User: The target is Escherichia coli deoxyguanosinetriphosphate triphosphohydrolase.

Target sequence: MFSHPDVEQLELQGYRVISGLLEIYRPLLSLSLSDFTELVEKERVKRFPIESRLFHKLSTRHRLAYVEAVSKLPSDSPEFPLWEYYYRCRLLQDYISGMTDLYAWDEYRRLMAVEQ

Starting nanobody, numbered sequentially like the target: DVQLVESGGGLVQPGGSLRLSCAASGRTFSLLKLGWFRQAPGKAREFVVAISPVGDTPDAVSLEGRFTISRDNAKNTVYLQINSLRPEDTAVYYCASLRLFANGRSATESDVRYWGQGTLVTVSS

Here is the predicted structure of the unmutated complex.
């Protein structure tokens, strides 16, 4: 089975862009349950300026879907932190997977330029 | 930060009805879990009812169904409809924003992020 070198390079670039976006957005996953939900509620949290800016890049529709899912969870369940974290991961996954290849490439380039 | 401003309080006869309003500031209104608390003279502030960000309140039941919460996200406003008023309903009513994971049927003051200033409801013949 033969692969054209240009096709292999595009596939590797696509993988790198998606993996890079996941790494860049990882700070939202590292916030505690309390800190992340405070960010959702307050729009901006001064203690977490990077996380606030990343959160604002998520579309309102994706943020509302997360809020709806978490609002339906039984708050006194010992499994609540696990399910909240699952929906937090889904928020990022749905946002990134909804990007077109061109949009994801542009977003990755902009974010890599800031990290210099 | 979110600011909450209540209105609509006043003097009402027993058996009457009253609708309280709470206007919220900020771009995040549609993401907030909102609710009402009340404090009768000499008593602790107590939870009344809450509404989820998406308006899902199949059991917005408080005090035998006499209290009903609703929201209008286009107007950044939450409402409390109070029917069949009794003298024991006399209290200062507070609008509140709650932690997203607060229990919408049994919230406490520790679940509150922001308080309104309160509006007085007096039920007297």
């Amino acid at each position: 089975m033969f692969s054209h070198p240009d096709v292999e390079q595009l596939e590797l670039q696509g993988y790198r862009v998606i993996s890079g976006l996941l790494e860049i957005y990882r700070p939202l996953l590292s916030l505690s349950l309390s800190d992340f939900t405070e960010l959702v509620e307050k729009e901006r949290v001064k203690r977490f300026p990077i996380e606030s800016r990343l959160f604002h890049k998520l579309s309102t529709r994706h943020r509302l879907a997360y809020v709806e899912a978490v609002s339906k969870l039984p708050s006194d369940s010992p499994e609540f932190p696990l399910w909240e974290y699952y929906y937090r991961c889904r928020l990022l996954q749905d946002y990134i997977s909804g990007m077109t290849d061109l949009y994801a490439w542009d977003e990755y380039r902009r974010l890599m330029a800031v990290e210099q | 930060d979110v600011q909450l401003v209540e209105s609509g309080g006043g003097l009402v006869q027993p058996g009457g009805s009253l609708r309280l309003s709470c206007a919220a500031s900020g771009r995040t209104f549609s993401l907030l879990k909102l609710g009402w608390f009340r404090q009768a003279p000499g008593k602790a502030r107590e939870f009344v009812v809450a509404i989820s960000p998406v308006g899902d309140t199949p059991d917005a039941v408080s005090l035998e169904g006499r209290f009903t919460i609703s929201r209008d996200n286009a107007k950044n406003t939450v409402y409390l409809q109070i029917n069949s008023l009794r003298p024991e309903d006399t209290a200062v009513y507070y609008c509140a924003s709650l932690r997203l994971f607060a229990n919408g049927r049994s919230a406490t003051e520790s679940d509150v992020r922001y308080w309104g200033q309160g509006t007085l409801v007096t039920v007297s013949s």

Expert: All structures and effects here are computed predictions of the binding interface, not measurements.

User: The first step changes the binder's Leu31 to Arg in CDR1 and Arg113 to Lys in CDR3. Neither has known contacts, since the starting pose is uncertain. Does this compromise binding?

Expert: Yes, predicted binding suffers. The variant has no reliable pose either, so contacts cannot say why. The starting design remains the baseline.

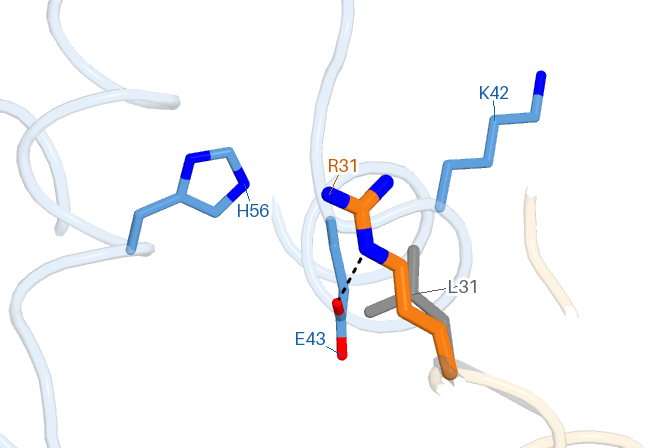
Leu31 to Arg near target Lys42, Glu43 and His56, with the old binder laid onto the new pose (old side chain gray, new orange, target residues blue). Only one of the repeated predictions is pictured each time, with dashes for its possible hydrogen bonds; a bond that most other predictions lack is treated as absent in the text.

User: What is the net effect of changing only Leu31 to Gln?

Expert: A predicted gain, and a new baseline with a credible pose. Gln31 hydrogen-bonds to the backbone of target Val40 and rests against Val67. Its neutral amide probably helps anchor the loop.

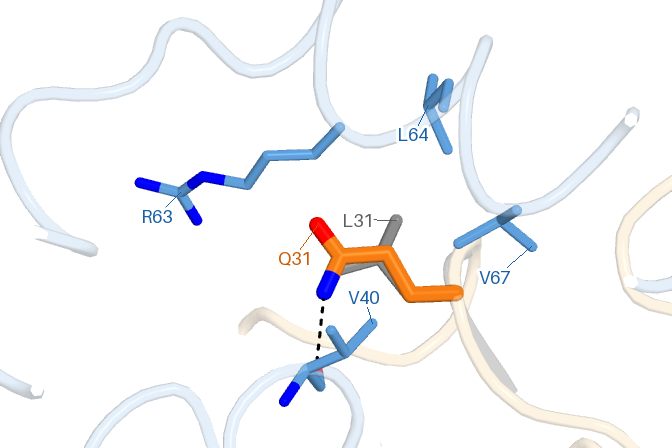
Leu31 to Gln, with target Val40, Arg63, Leu64 and Val67.

User: Binder Ser30 grazes target Leu64, and Ser52 in CDR2 grazes target Ser71. Will Ser30 to Glu with Ser52 to Asn engage the target more strongly?

Expert: Yes, in the model, and both are kept. Glu30 brushes Leu64 and Val67, while Asn52 packs against Ser71. Longer side chains may close small gaps, though neither change can be credited alone.

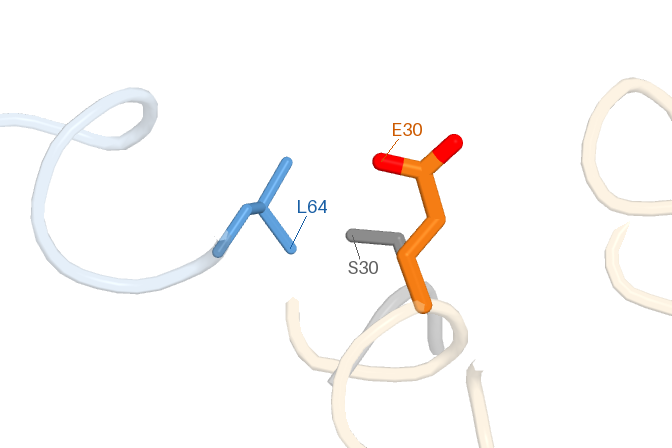
Ser30 to Glu, with target Leu64.

User: The binder's Lys33, in CDR1, makes no lasting contact. Does Lys33 to Glu give better affinity?

Expert: No, predicted affinity is poorer. Glu33 makes no stable contact either. Binder Val54, Phe101 and Asn103 gain contacts, but Thr28 loses its hold on target Glu41 and Lys42. The charge reversal may shift the pose indirectly.

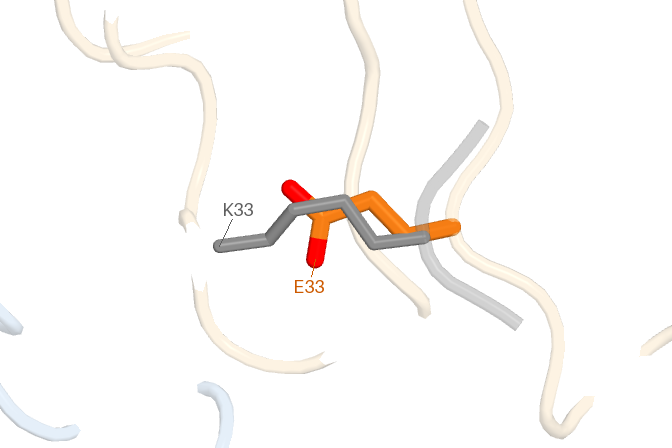
Lys33 to Glu, with no target residue close enough to draw.

User: Binder Pro53 lies against target Val67. In CDR3, Leu100 packs against target Thr37, Val40 and Glu41, its backbone hydrogen-bonding to Glu41, and Phe101 covers Leu33, Ser34, Thr37 and Phe80. Tighter or looser after Pro53 to Ala, Leu100 to Tyr and Phe101 to Tyr?

Expert: Much looser, as modelled, with no dependable pose. Three nonpolar contacts are altered at once, and the tyrosines' hydroxyls and added bulk may fit poorly.

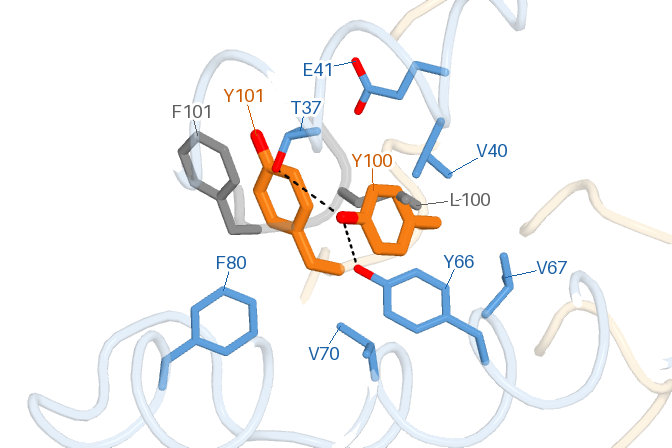
Leu100 to Tyr and Phe101 to Tyr, with target Thr37, Val40, Glu41, Tyr66, Val67, Val70 and Phe80.

User: Binder Leu100 has those same contacts, and Ala102 skims target Ser75. Does Leu100 to Arg with Ala102 to Val compromise binding?

Expert: Yes, severely in the prediction, and the pose becomes uncertain. Despite the acidic Glu41 nearby, the site may need leucine's nonpolar shape, although Val102 could also be responsible.

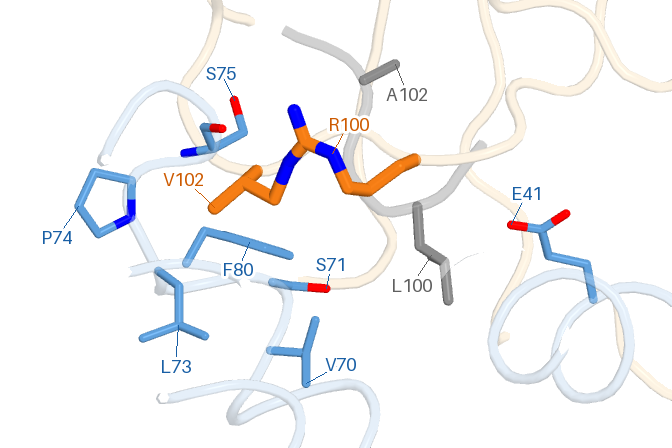
Leu100 to Arg and Ala102 to Val, laid onto the earlier pose, with target Glu41, Val70, Ser71, Pro74, Ser75 and Phe80.

User: Binder Asn52 meets target Ser71, and Arg99 brushes Ser34 and Glu41. Binder Arg113 forms salt bridges with target Glu38 and Glu41 and hydrogen-bonds to the Ser34 backbone. What is the net effect of Asn52 to Pro, Arg99 to Lys and Arg113 to Ser?

Expert: A large predicted loss, leaving no trustworthy pose. Serine cannot form those salt bridges, a plausible cause, though proline may also distort CDR2.

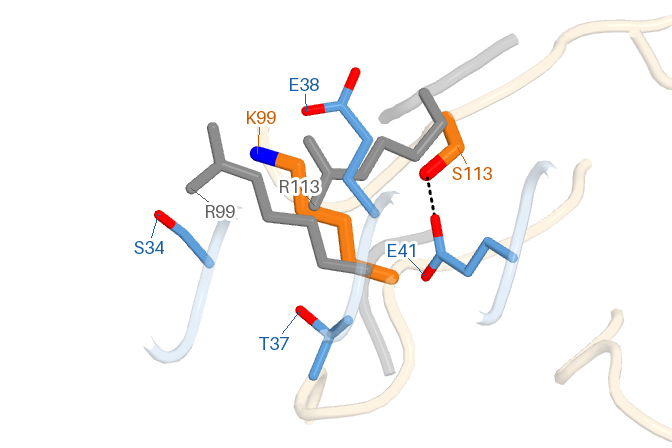
Arg113 to Ser and Arg99 to Lys, with target Ser34, Thr37, Glu38 and Glu41.

User: Gly104 in the binder's CDR3 has no consistent contact. Will Gly104 to Pro strengthen engagement?

Expert: No, modelled binding is far weaker and the pose is unresolved. Glycine allows backbone angles that proline forbids, so the loop probably needs that freedom.

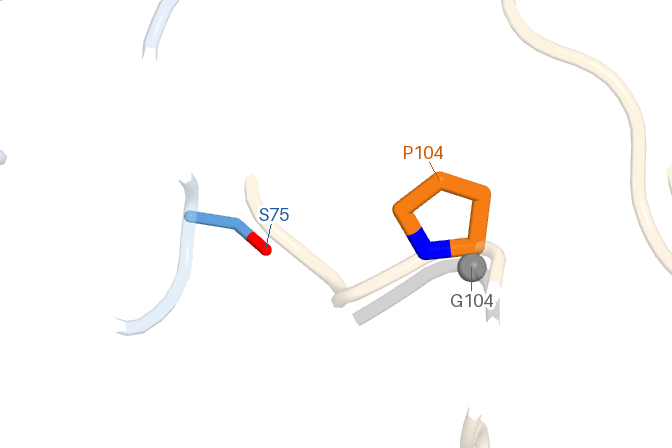
Gly104 to Pro, laid onto the earlier pose, with target Ser75.

User: Binder Arg27 forms a salt bridge with target Glu43, Val54 sits against Glu68 and Ser71, and Arg113 still bridges Glu38 and Glu41. Do Arg27 to Lys, Val54 to Thr and Arg113 to Leu give better affinity?

Expert: No, computed affinity is far poorer. Lys27 only grazes Lys42 and Glu43, Thr54 keeps just Glu68, and Leu113 merely leans on Glu41. Binder Thr28 also loses Glu41 and Lys42. Removing salt bridges from both arginine positions likely contributes most.

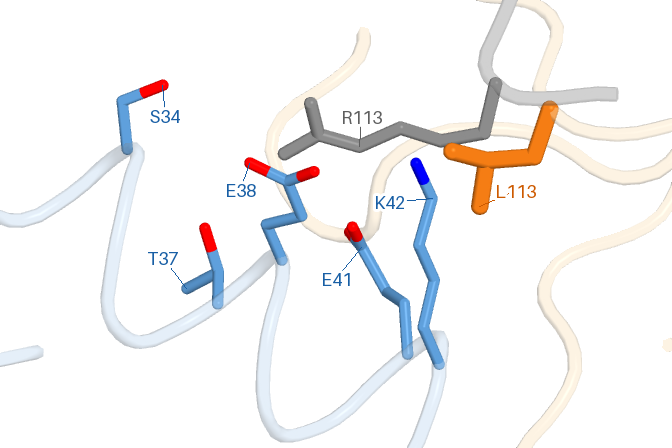
Arg113 to Leu, with target Ser34, Thr37, Glu38, Glu41 and Lys42.

User: The baseline retains both arginines' salt bridges, and its Tyr114 rests on target Lys42. Tighter or looser after Arg27 to Ser, Arg113 to Pro and Tyr114 to Trp?

Expert: Looser, by prediction. Ser27 hydrogen-bonds to Glu43 and Trp114 spans Glu41 and Lys42, but Pro113 makes no steady contact. Binder Thr28 releases Glu41 and Lys42 and, like Gln31, bonds to Glu43. These neutral contacts apparently cannot replace the charge pairs.

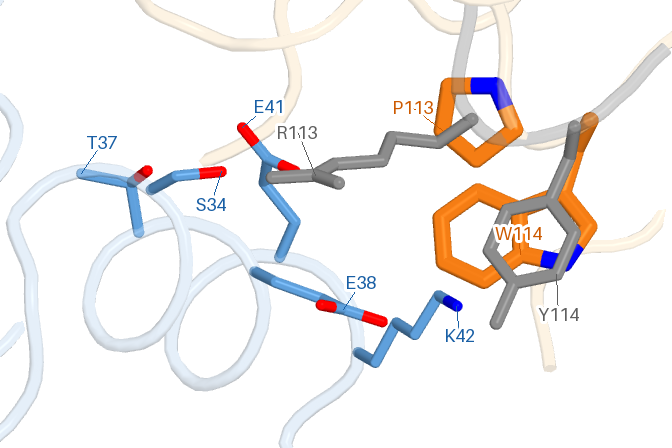
Arg113 to Pro and Tyr114 to Trp, with target Ser34, Thr37, Glu38, Glu41 and Lys42.

User: Binder Gln31 contacts target Val40 and Val67, Asn103 skims Ser75 and Asp76, and Ala107 has no regular partner. Do Gln31 to Phe, Asn103 to Pro and Ala107 to Ile compromise binding?

Expert: No, predicted binding improves, and all three join the baseline. Phe31 trades the hydrogen bond for packing against Val40, Arg63 and Leu64. Pro103 brushes Ser75, and Ile107 stays clear. Binder Phe101 moves from target Leu33 toward Val70 and Ser71. An aromatic ring plausibly suits the largely nonpolar patch at position 31, but its contribution is not isolated.

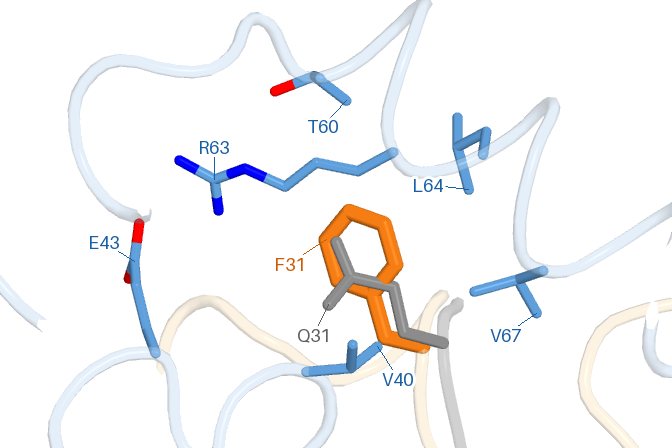
Gln31 to Phe, with target Val40, Glu43, Thr60, Arg63, Leu64 and Val67.

User: With binder Phe31 on that patch and Pro53 on target Val67, what is the net effect of Phe31 to Tyr and Pro53 to Tyr?

Expert: A steep predicted loss, with no convincing pose. The hydroxyl at 31 may lack room, or replacing the compact proline may spoil the fit against Val67.

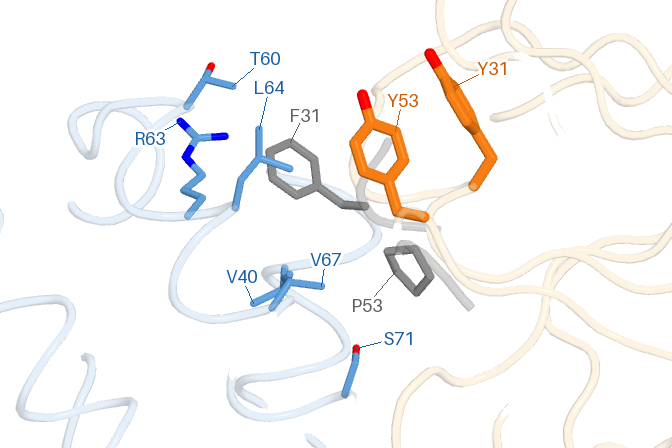
Phe31 to Tyr and Pro53 to Tyr, laid onto the earlier pose, with target Val40, Thr60, Arg63, Leu64, Val67 and Ser71.

User: Binder Val54 contacts target Glu68 and Ser71, Arg99 grazes Glu41, and Phe101 lies against Thr37, Val70, Ser71 and Phe80. Will Val54 to His, Arg99 to Asn and Phe101 to Val strengthen engagement?

Expert: No, it is expected to be much weaker, and the pose is unreliable. Valine is probably too small to span phenylalanine's site, though the other changes may share the blame.

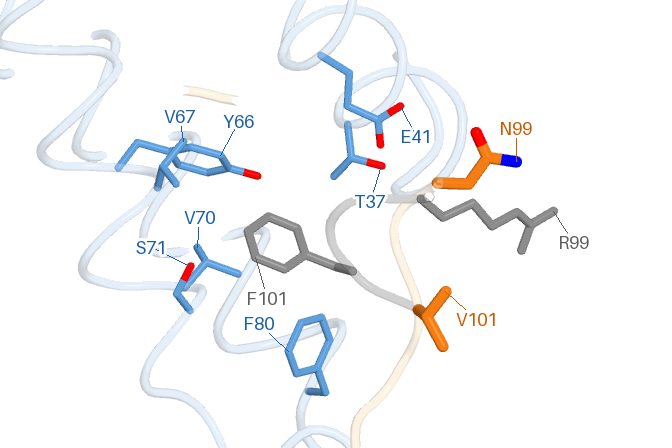
Phe101 to Val and Arg99 to Asn, laid onto the earlier pose, with target Thr37, Glu41, Tyr66, Val67, Val70, Ser71 and Phe80.

User: Binder Leu100 now packs against target Val40 and Glu41, keeping its backbone hydrogen bond. Does Leu100 to Pro give better affinity?

Expert: No, predicted affinity falls sharply, with no settled pose. Proline lacks both leucine's reach and a backbone NH. Together with the tyrosine and arginine variants, this suggests a site particular about shape.

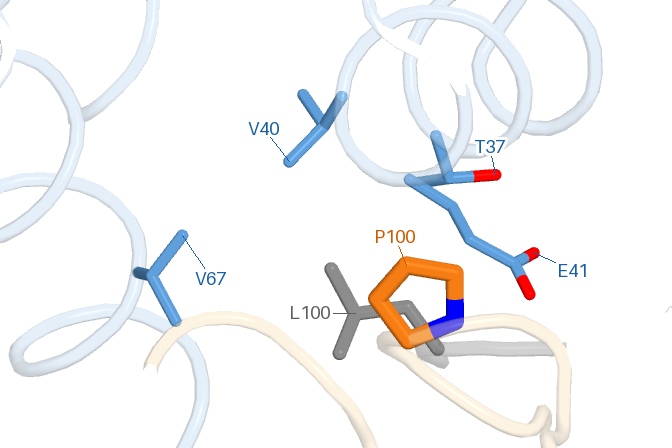
Leu100 to Pro, with target Thr37, Val40, Glu41 and Val67.

User: Binder Phe31 contacts target Val40, Arg63 and Leu64, while Leu98 and Arg99 skim Glu41. Tighter or looser after Phe31 to Val, Leu98 to Asp and Arg99 to Tyr?

Expert: Far looser in the model, which finds no secure pose. Valine may underfill the patch, and adding an acid while removing an arginine could be unfavorable beside Glu41.

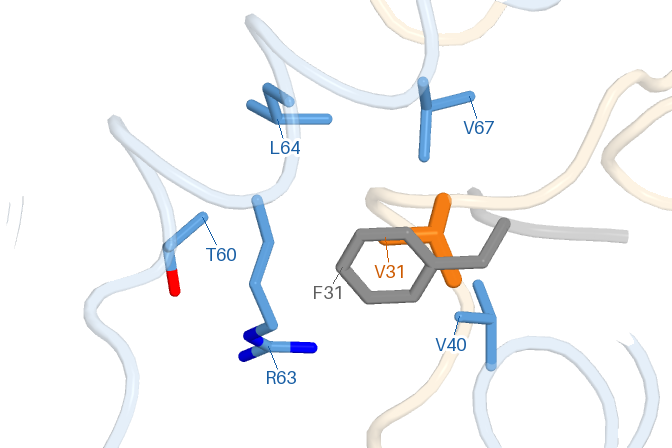
Phe31 to Val, with target Val40, Thr60, Arg63, Leu64 and Val67.

User: The binder's Thr108, in CDR3, has no persistent contact. Does Thr108 to Ser compromise binding?

Expert: No, it is a predicted improvement and becomes the baseline. Ser108 also stays off the target, but binder Pro103 now packs against target Phe80. Losing a methyl group may let the loop settle differently.

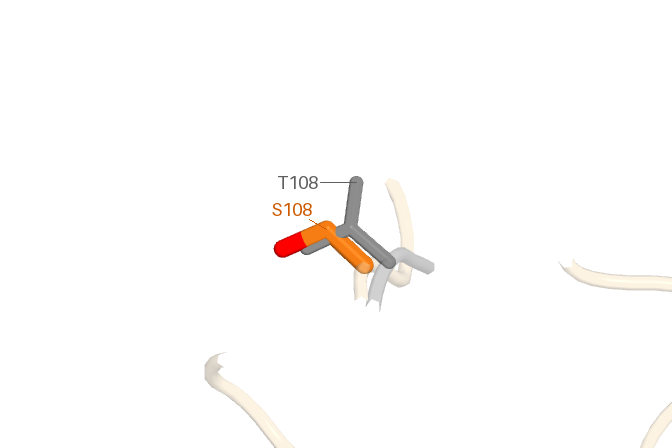
Thr108 to Ser, with no target residue near enough to show.

User: Binder Leu98 lightly touches target Glu41. What is the net effect of Leu98 to Val?

Expert: Essentially none is predicted, so the baseline stands. Val98 touches Glu41 just as lightly, and binder Pro103 gains a contact with target Leu33. This peripheral position seems to tolerate a smaller nonpolar residue.

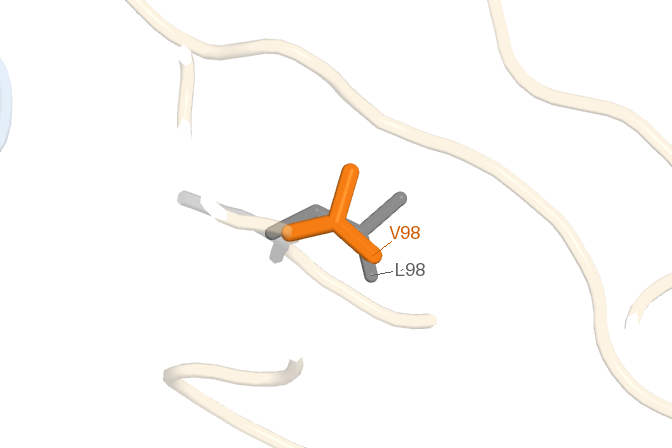
Leu98 to Val, with no target residue within drawing range.

User: Which design is best overall?

Expert: The one carrying Glu30, Phe31, Asn52, Pro103, Ile107 and Ser108. It has a confident modelled interface and is predicted to bind far better than the start.

Its sequence: DVQLVESGGGLVQPGGSLRLSCAASGRTFEFLKLGWFRQAPGKAREFVVAINPVGDTPDAVSLEGRFTISRDNAKNTVYLQINSLRPEDTAVYYCASLRLFAPGRSISESDVRYWGQGTLVTVSS

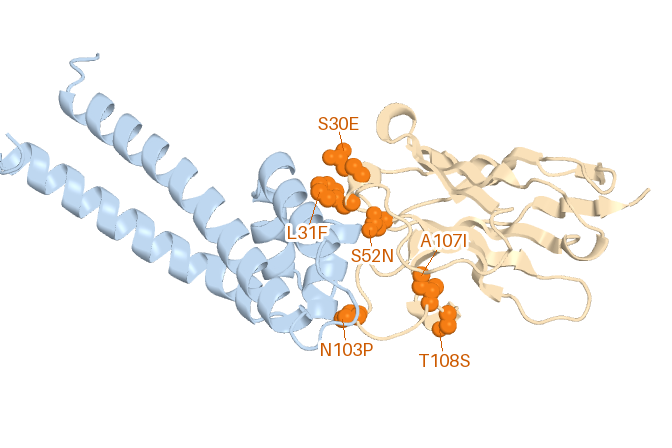
The final complex, with the target pale blue, the binder pale orange and side chains that differ from the start as orange spheres.

User: What does this target want from a binder?

Expert: The predictions favor nonpolar packing against its helices: binder Phe31 on target Val40, Arg63 and Leu64, Leu100 on Val40 and Glu41, and Phe101 on Thr37, Val70, Ser71 and Phe80. Compact side chains complete the fit, with binder Pro53 on Val67, Val54 on Glu68 and Ser71, and Pro103 on Phe80.

They also favor arginines facing the target's acids, binder Arg27 at Glu43 and Arg113 at Glu38 and Glu41. Hydrogen bonds add support, from binder Thr28 and Leu100 to Glu41, Arg99 to Ser34, and the Gly104 backbone to Ser75.

The clearest things to avoid in the binder are proline at 100 or 104 and glutamate at 33. Replacing the arginines at 27 and 113, or swapping either interface phenylalanine for tyrosine or valine, also looks unfavorable, though that evidence comes only from combined changes.